The target is COP9 signalosome complex subunit 8 from Arabidopsis thaliana.

Target sequence: MDLSPVKEALAAKSFDKIADICDTLMLQVASEGIEYHDDWPYAIHLLGYFYVDDCDSARFLWKRIPTAIKERKPEVVAAWGIGQKLWTHDYAGVYEAIRGYDWSQEAKDMVAAFSDLYTKRMFQLLLSAYSTITIHDLALFLGMTEDDATTYVVENGWTVDAASQMASVKKQAVKREQKVDSSKLQRLTEYVFHLEH

Starting minibinder: GEPPTEEEIAESEEEAREKMGPDFTEEEQLIAIKVFERYIRRAKRLIREVTRKIEAGAPNLEENKLKLRNYRRILGRLERILELIKAYQ

Predicted complex (target, then binder):
Amino acid sequence: MDLSPVKEALAAKSFDKIADICDTLMLQVASEGIEYHDDWPYAIHLLGYFYVDDCDSARFLWKRIPTAIKERKPEVVAAWGIGQKLWTHDYAGVYEAIRGYDWSQEAKDMVAAFSDLYTKRMFQLLLSAYSTITIHDLALFLGMTEDDATTYVVENGWTVDAASQMASVKKQAVKREQKVDSSKLQRLTEYVFHLEH
Amino acid sequence: GEPPTEEEIAESEEEAREKMGPDFTEEEQLIAIKVFERYIRRAKRLIREVTRKIEAGAPNLEENKLKLRNYRRILGRLERILELIKAYQ
Repeated sequence: MDLSPVKEALAAKSFDKIADICDTLMLQVASEGIEYHDDWPYAIHLLGYFYVDDCDSARFLWKRIPTAIKERKPEVVAAWGIGQKLWTHDYAGVYEAIRGYDWSQEAKDMVAAFSDLYTKRMFQLLLSAYSTITIHDLALFLGMTEDDATTYVVENGWTVDAASQMASVKKQAVKREQKVDSSKLQRLTEYVFHLEH
Repeated sequence: GEPPTEEEIAESEEEAREKMGPDFTEEEQLIAIKVFERYIRRAKRLIREVTRKIEAGAPNLEENKLKLRNYRRILGRLERILELIKAYQ
């Protein structure tokens, strides 16, 4: 089994291509009659799905991974820890899952890149969902300290009222190409309600 | 391509039953449909790619013919499993 395309994509930091490369290789191996392989890069494959925002495929892959592999390879379980938080919409828990494991050299750059991408996704969701938000909640959603979150949003044109500890969202003047569906906004609203109560 | 053998049909049916166990919900059915449809599209892409190599006279003709046969077989298996998943109640 030749995993060179995966290793080359990781070395090139082409993390957006990992899921497609892994899916293609898995299909090729399966076409040759091999249904399971002990050396398959399950953790990288799962992370690839998170990177392209495909949690359904990640959950499907996770359920196919043999129990023996899960027991032998804790990094695979740790990767699914991220997926579980994504699946249950535990927004702050995603960052906890990332920080809670000492990632291998092979995975650490990809996990870091995913964390950055996820924060950008969360920022876009917050832009769509809020006129104002507390600095505390902002920090939780962006996976940052309150000071870092304040700096981040001020650099993006938001205003922060130190007395109230509230950030005021600056809506974009230019039409966005990224579309946020109403179910994501509803889930965010439900999560915030839970945090306040 | 070639029609599936009785053994290949039985293997596809067994794999589908394993995926549709007692905890198979409507949500799991929709996920499975999405995943198998993606793999079907990918198998069709691989078939087109290898077919173009054969038609262009690329080297390793016998290897490419074997790949084409194997991709057609896995595509048929994926399509059979998808139909069984869609029919699950």

Every structure and binding outcome here is a computed prediction, not a measurement.

## Trial 1: Positions 27 and 70

Q: What do Glu27→Val in binder helix 2 and Asn70→Tyr in helix 3 do?

A: They make a far poorer predicted binder. Originally, Glu27 grazes the target's Trp87 and Asn70 rests against its Ser31. The variant cannot be placed reliably on the target, so contacts cannot explain the loss or apportion blame.

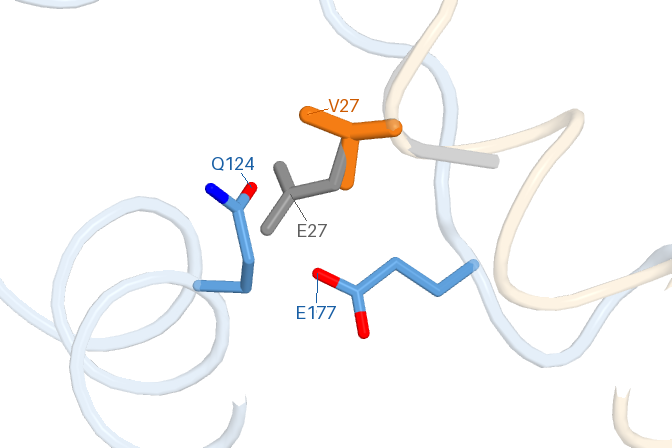
Glu27→Val, with the old binder overlaid on the new pose: old side chain gray, new one orange, and target Gln124 and Glu177 blue. Each close-up shows one of several predicted models, with close polar atoms joined by dashes; the discussion ignores those that don't recur across predictions.

## Trial 2: Positions 28 and 45

Q: How do Glu28→Asp and Arg45→Lys, both in helix 2, fare?

A: The result is a poorer predicted binder than the start. Asp28 keeps the salt bridges to target Arg59 and Lys63, but Lys45 loses arginine's bridge to target Asp20. Either substitution could be responsible.

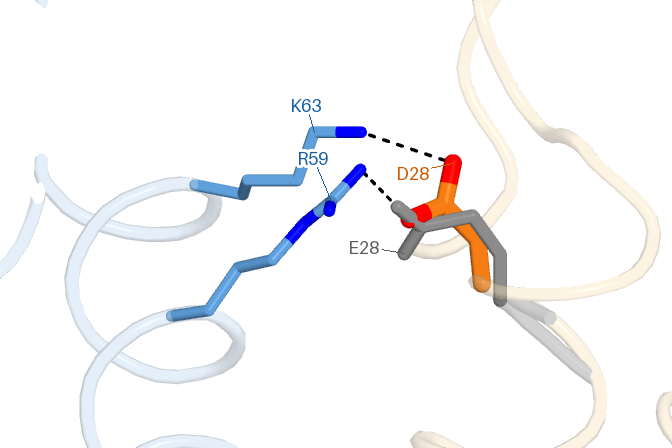
Glu28→Asp beside target Arg59 and Lys63.

## Trial 3: Position 28

Q: What about Glu28→Asp alone?

A: It too is a poorer predicted binder, so the start remains the best design so far. Both salt bridges survive, but nearby packing shifts: binder Leu46, for example, trades target Leu27 for Thr24. The shorter acid may need a small repositioning of the helix to reach its partners.

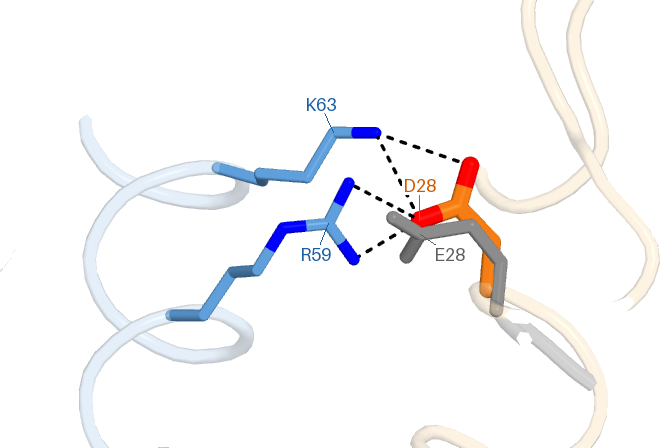
Glu28→Asp with target Arg59 and Lys63.

## Trial 4: Position 38

Q: What follows from Arg38→Lys in helix 2?

A: A better predicted binder, which becomes the best design so far. Arginine forms a salt bridge with target Asp54 and a hydrogen bond with Ser57. Lysine keeps that hydrogen bond, adds another to target Tyr49 and pairs with target Asp23, which binder Arg42 releases. Its compact charged tip may fit this polar cluster more easily.

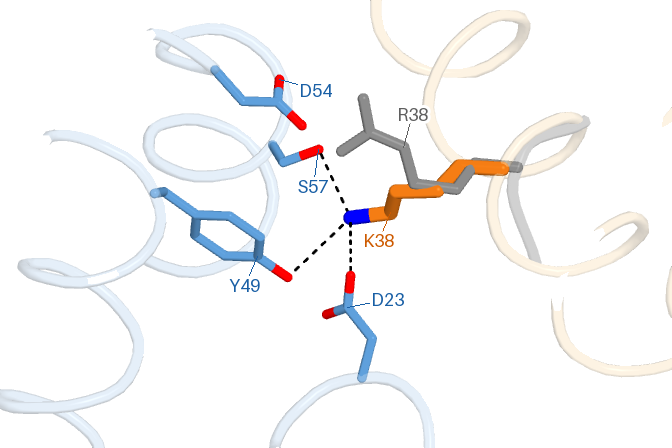
Arg38→Lys among target Asp23, Tyr49, Asp54 and Ser57.

## Trial 5: Position 78

Q: Does Leu78→Val in helix 3 change anything?

A: Predicted binding is about the same, and leucine stays. Leu78 only brushes target Leu27 and valine makes no lasting contact, so there is probably little to lose.

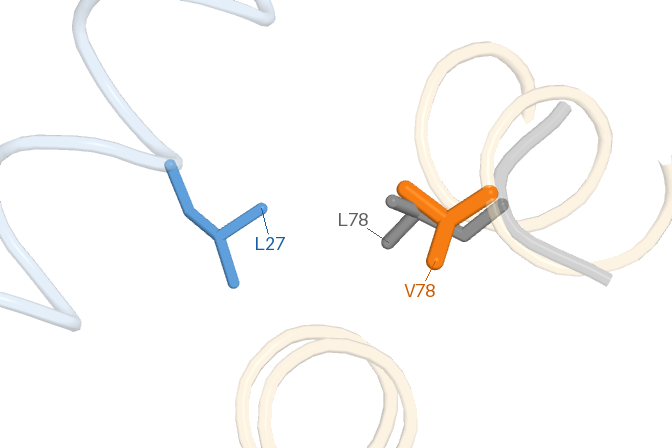
Leu78→Val near target Leu27.

## Trial 6: Position 6

Q: What does Glu6→Ala in helix 1 do?

A: It gives a comparable predicted binder and is not kept. Neither side chain holds a contact with the target, which likely explains why the charge matters little.

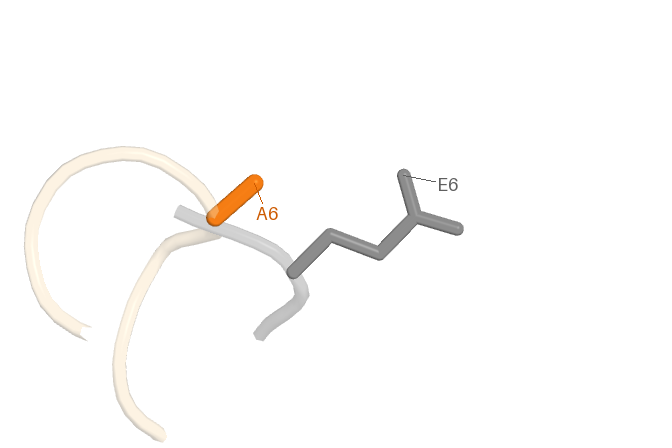
Glu6→Ala, with no target residue close enough to draw.

## Trial 7: Positions 28 and 42

Q: What happens when Glu28→Asp accompanies Arg42→Ile in helix 2?

A: This is a better predicted binder, and both substitutions carry forward. Asp28 still pairs with target Arg59 and Lys63. Arg42 bridges to target Asp20 and touches Leu27, whereas isoleucine gives up the bridge and lies against the target's Asp23, Thr24 and Leu27. Binder Lys38 also gains a bridge to target Asp54.

Since Asp28 alone hurt, Ile42 is the likelier source of the gain, perhaps because a branched hydrocarbon suits the surface around Leu27. It is not tested alone, however.

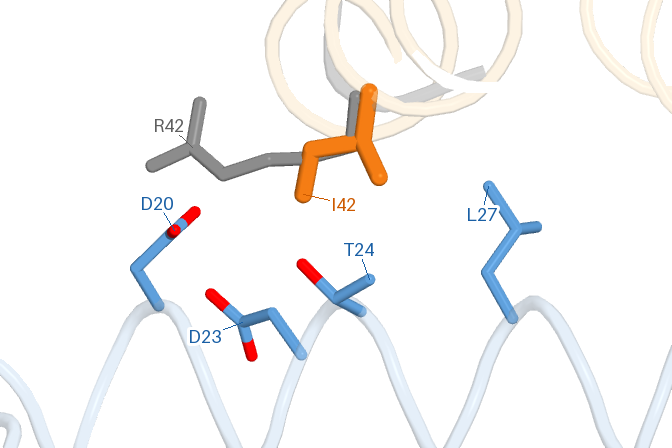
Arg42→Ile with target Asp20, Asp23, Thr24 and Leu27.

## Trial 8: Position 31

Q: How does Ile31→Tyr in helix 2 compare?

A: The two are similar predicted binders, so isoleucine remains. It touches target Asp56, Arg59, Phe60 and Trp87, and tyrosine keeps all but Phe60. The site seems to accommodate a ring without rewarding it.

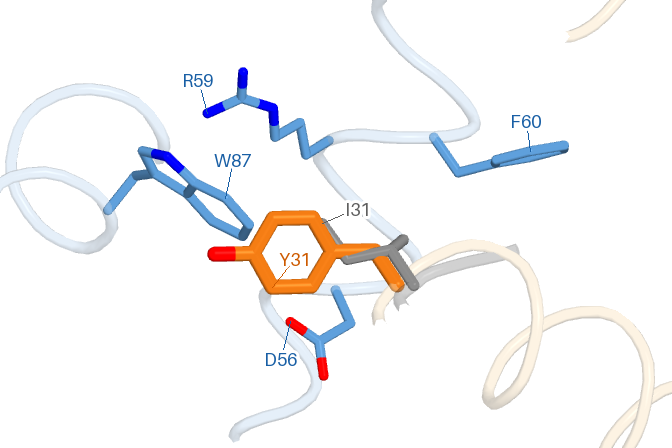
Ile31→Tyr among target Asp56, Arg59, Phe60 and Trp87.

## Trial 9: Position 39

Q: What is the effect of Tyr39→His in helix 2?

A: Predicted binding hardly moves, and tyrosine stays. Tyr39 hydrogen-bonds to target Asp23 and leans on Leu27, while histidine only skims Leu27. Binder Lys34 gains a salt bridge to target Asp54, which might compensate, or the tyrosine's contacts may simply contribute little.

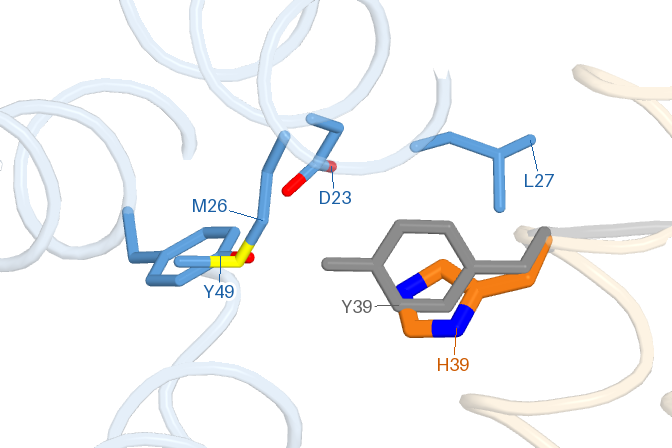
Tyr39→His with target Asp23, Met26, Leu27 and Tyr49.

## Trial 10: Positions 35 and 42

Q: Where do Val35→Ile and Ile42→Lys in helix 2 lead?

A: To a poorer predicted binder, so neither is kept. Ile35 retains valine's contact with target Phe60 and adds Ser57. Lys42 restores the bridge to target Asp20 but loses the packing against Thr24 and Leu27. That fits a nonpolar preference at binder position 42, though extra bulk at 35 could also matter, since binder Phe36 loses touch with target Phe60.

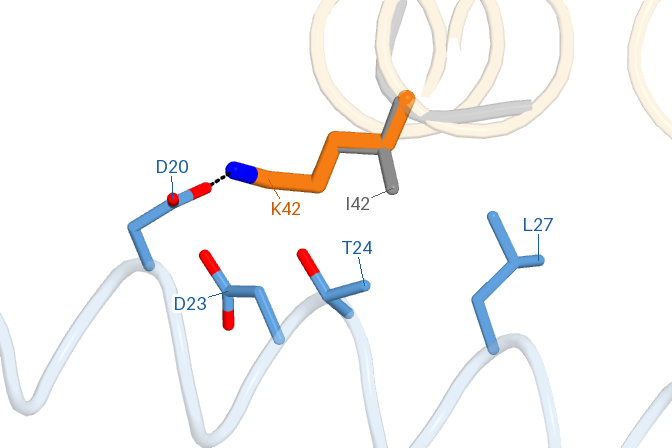
Ile42→Lys with target Asp20, Asp23, Thr24 and Leu27.

## Trial 11: Position 19

Q: How does Lys19→Ile in helix 1 fare?

A: It yields a better predicted binder, now the best design so far. Lysine holds a positive charge close to the target's positive Arg64. Isoleucine nestles against both that arginine and target Phe60, plausibly replacing repulsion with hydrophobic contact.

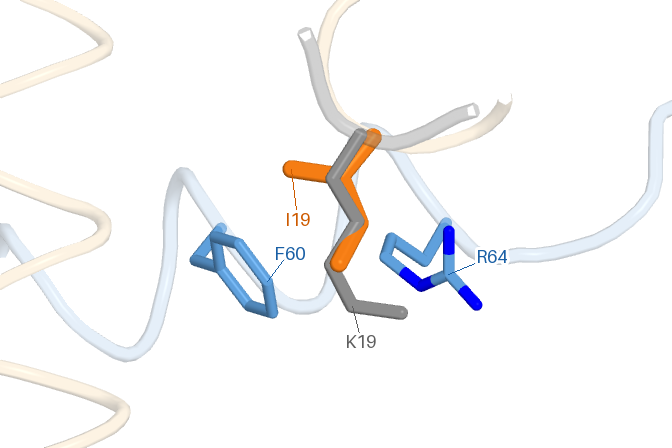
Lys19→Ile beside target Phe60 and Arg64.

## Trial 12: Position 19 again

Q: And Ile19→Val?

A: The variant is about as good a predicted binder, and isoleucine stays. The smaller valine reaches target Phe60 but not Arg64. This suggests that removing the charge and covering Phe60 matter more than touching the arginine.

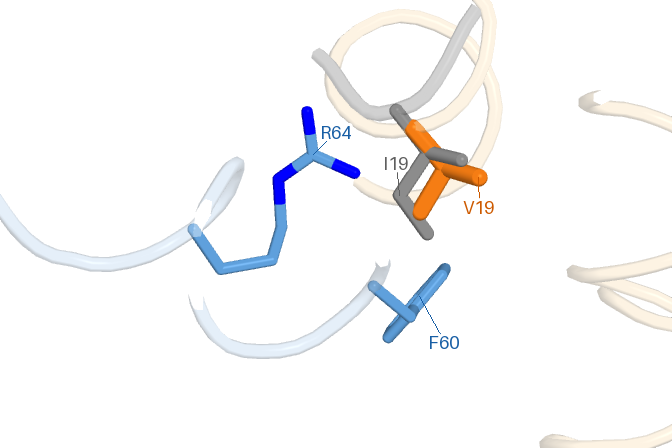
Ile19→Val beside target Phe60 and Arg64.

## Trial 13: Positions 39 and 43

Q: What comes of Tyr39→Glu with Ala43→Met in helix 2?

A: Neither a better nor a poorer predicted binder emerges, and the pair is set aside. Glu39 loses the hydrogen bond to target Asp23 but still touches Leu27. Met43 presses on that same leucine, which alanine scarcely reaches, while binder Ile74 loses contact with target Leu27 and Ala30. Gains and losses may cancel.

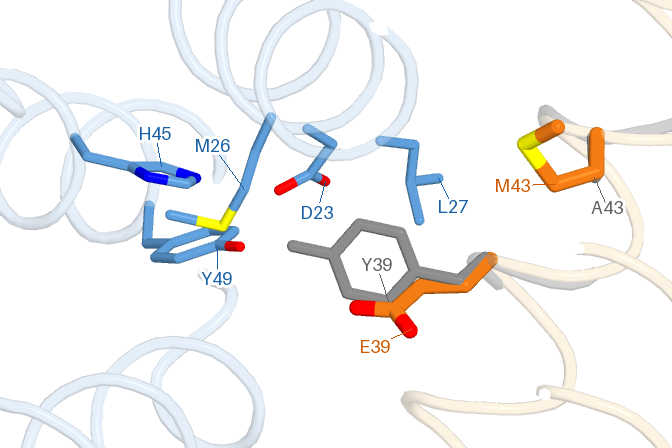
Tyr39→Glu and Ala43→Met with target Asp23, Met26, Leu27, His45 and Tyr49.

## Trial 14: Position 70

Q: What does Asn70→Arg in helix 3 do?

A: It leaves predicted binding roughly level and is not carried forward. Arginine keeps the contact with target Ser31 and extends to Glu32, though without forming a salt bridge. The added reach appears to be worth little.

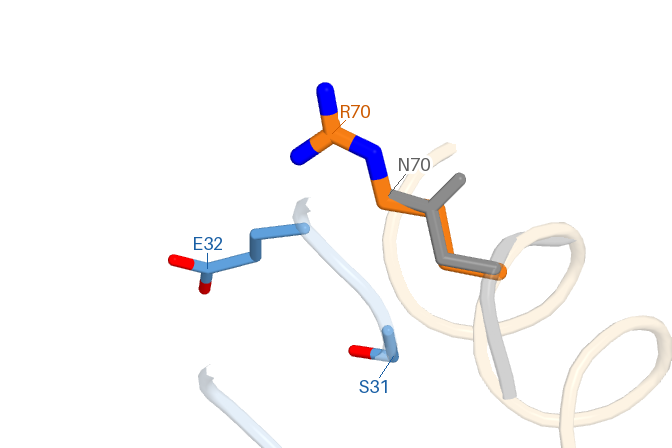
Asn70→Arg near target Ser31 and Glu32.

## Trial 15: Position 78 again

Q: How does Leu78→Val behave in the best design so far?

A: Once more the predicted binders are about equal, and leucine stays. Both side chains merely graze target Leu27. Elsewhere, binder Glu18 gains a salt bridge to target Arg64 and binder Tyr39 lets go of target Asp23, with no evident net effect.

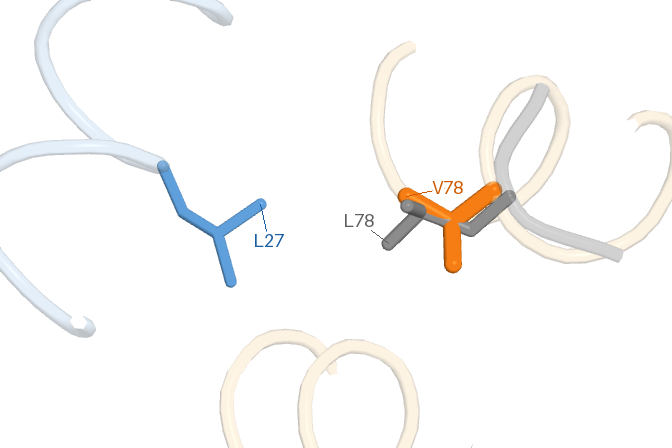
Leu78→Val with target Leu27.

## The best design

The best design overall comes from trial 11 and carries Lys19→Ile, Glu28→Asp, Arg38→Lys and Arg42→Ile. It is a far better predicted binder than the start, with a confidently modelled interface.

Final sequence: GEPPTEEEIAESEEEAREIMGPDFTEEDQLIAIKVFEKYIRIAKRLIREVTRKIEAGAPNLEENKLKLRNYRRILGRLERILELIKAYQ

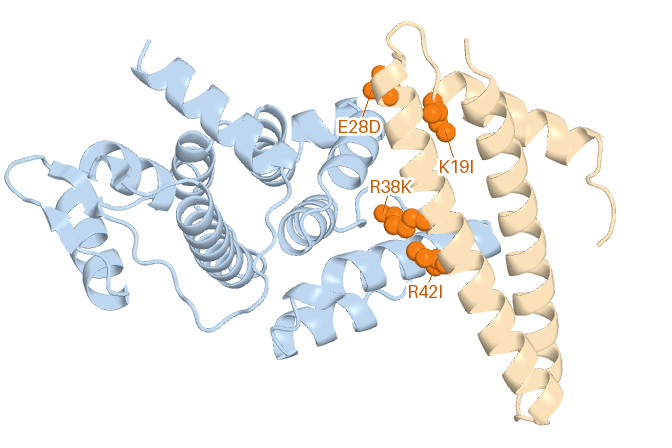
The final complex, with the target pale blue, the binder pale orange and side chains that differ from the start as orange spheres.

## What this target wants

The predictions favor nonpolar side chains over two target patches, with binder helix 2 carrying most of the interface. The patch around target Phe60 and Trp87 takes binder Ile19, Ile31, Ala32, Val35 and Phe36. Valine serves about as well at 19, as does tyrosine at 31. The patch around target Leu27 takes binder Tyr39, Ile42 and Ile74. Isoleucine appears preferable to a long, charged side chain at 42, while 39 is more forgiving. Alongside, binder Leu46 and Tyr71 meet target Gln28.

Around these patches, the models favor complementary charges. Binder position 38 does better with lysine than arginine, finally bridging target Asp23 and Asp54. Binder Lys34 and Arg45 pair with target Asp56 and Asp20, respectively. An acid at binder position 28 meets target Lys63, and although the best design has aspartate, glutamate wins the only direct comparison.

The predictions argue against a positive charge at binder position 19, next to target Arg64, and against combining Val27 with Tyr70 in the binder. Lysine at 45 deserves caution because it loses a salt bridge, though its own cost is unknown. The substitutions tried at peripheral binder positions 6 and 78 offer no predicted gain.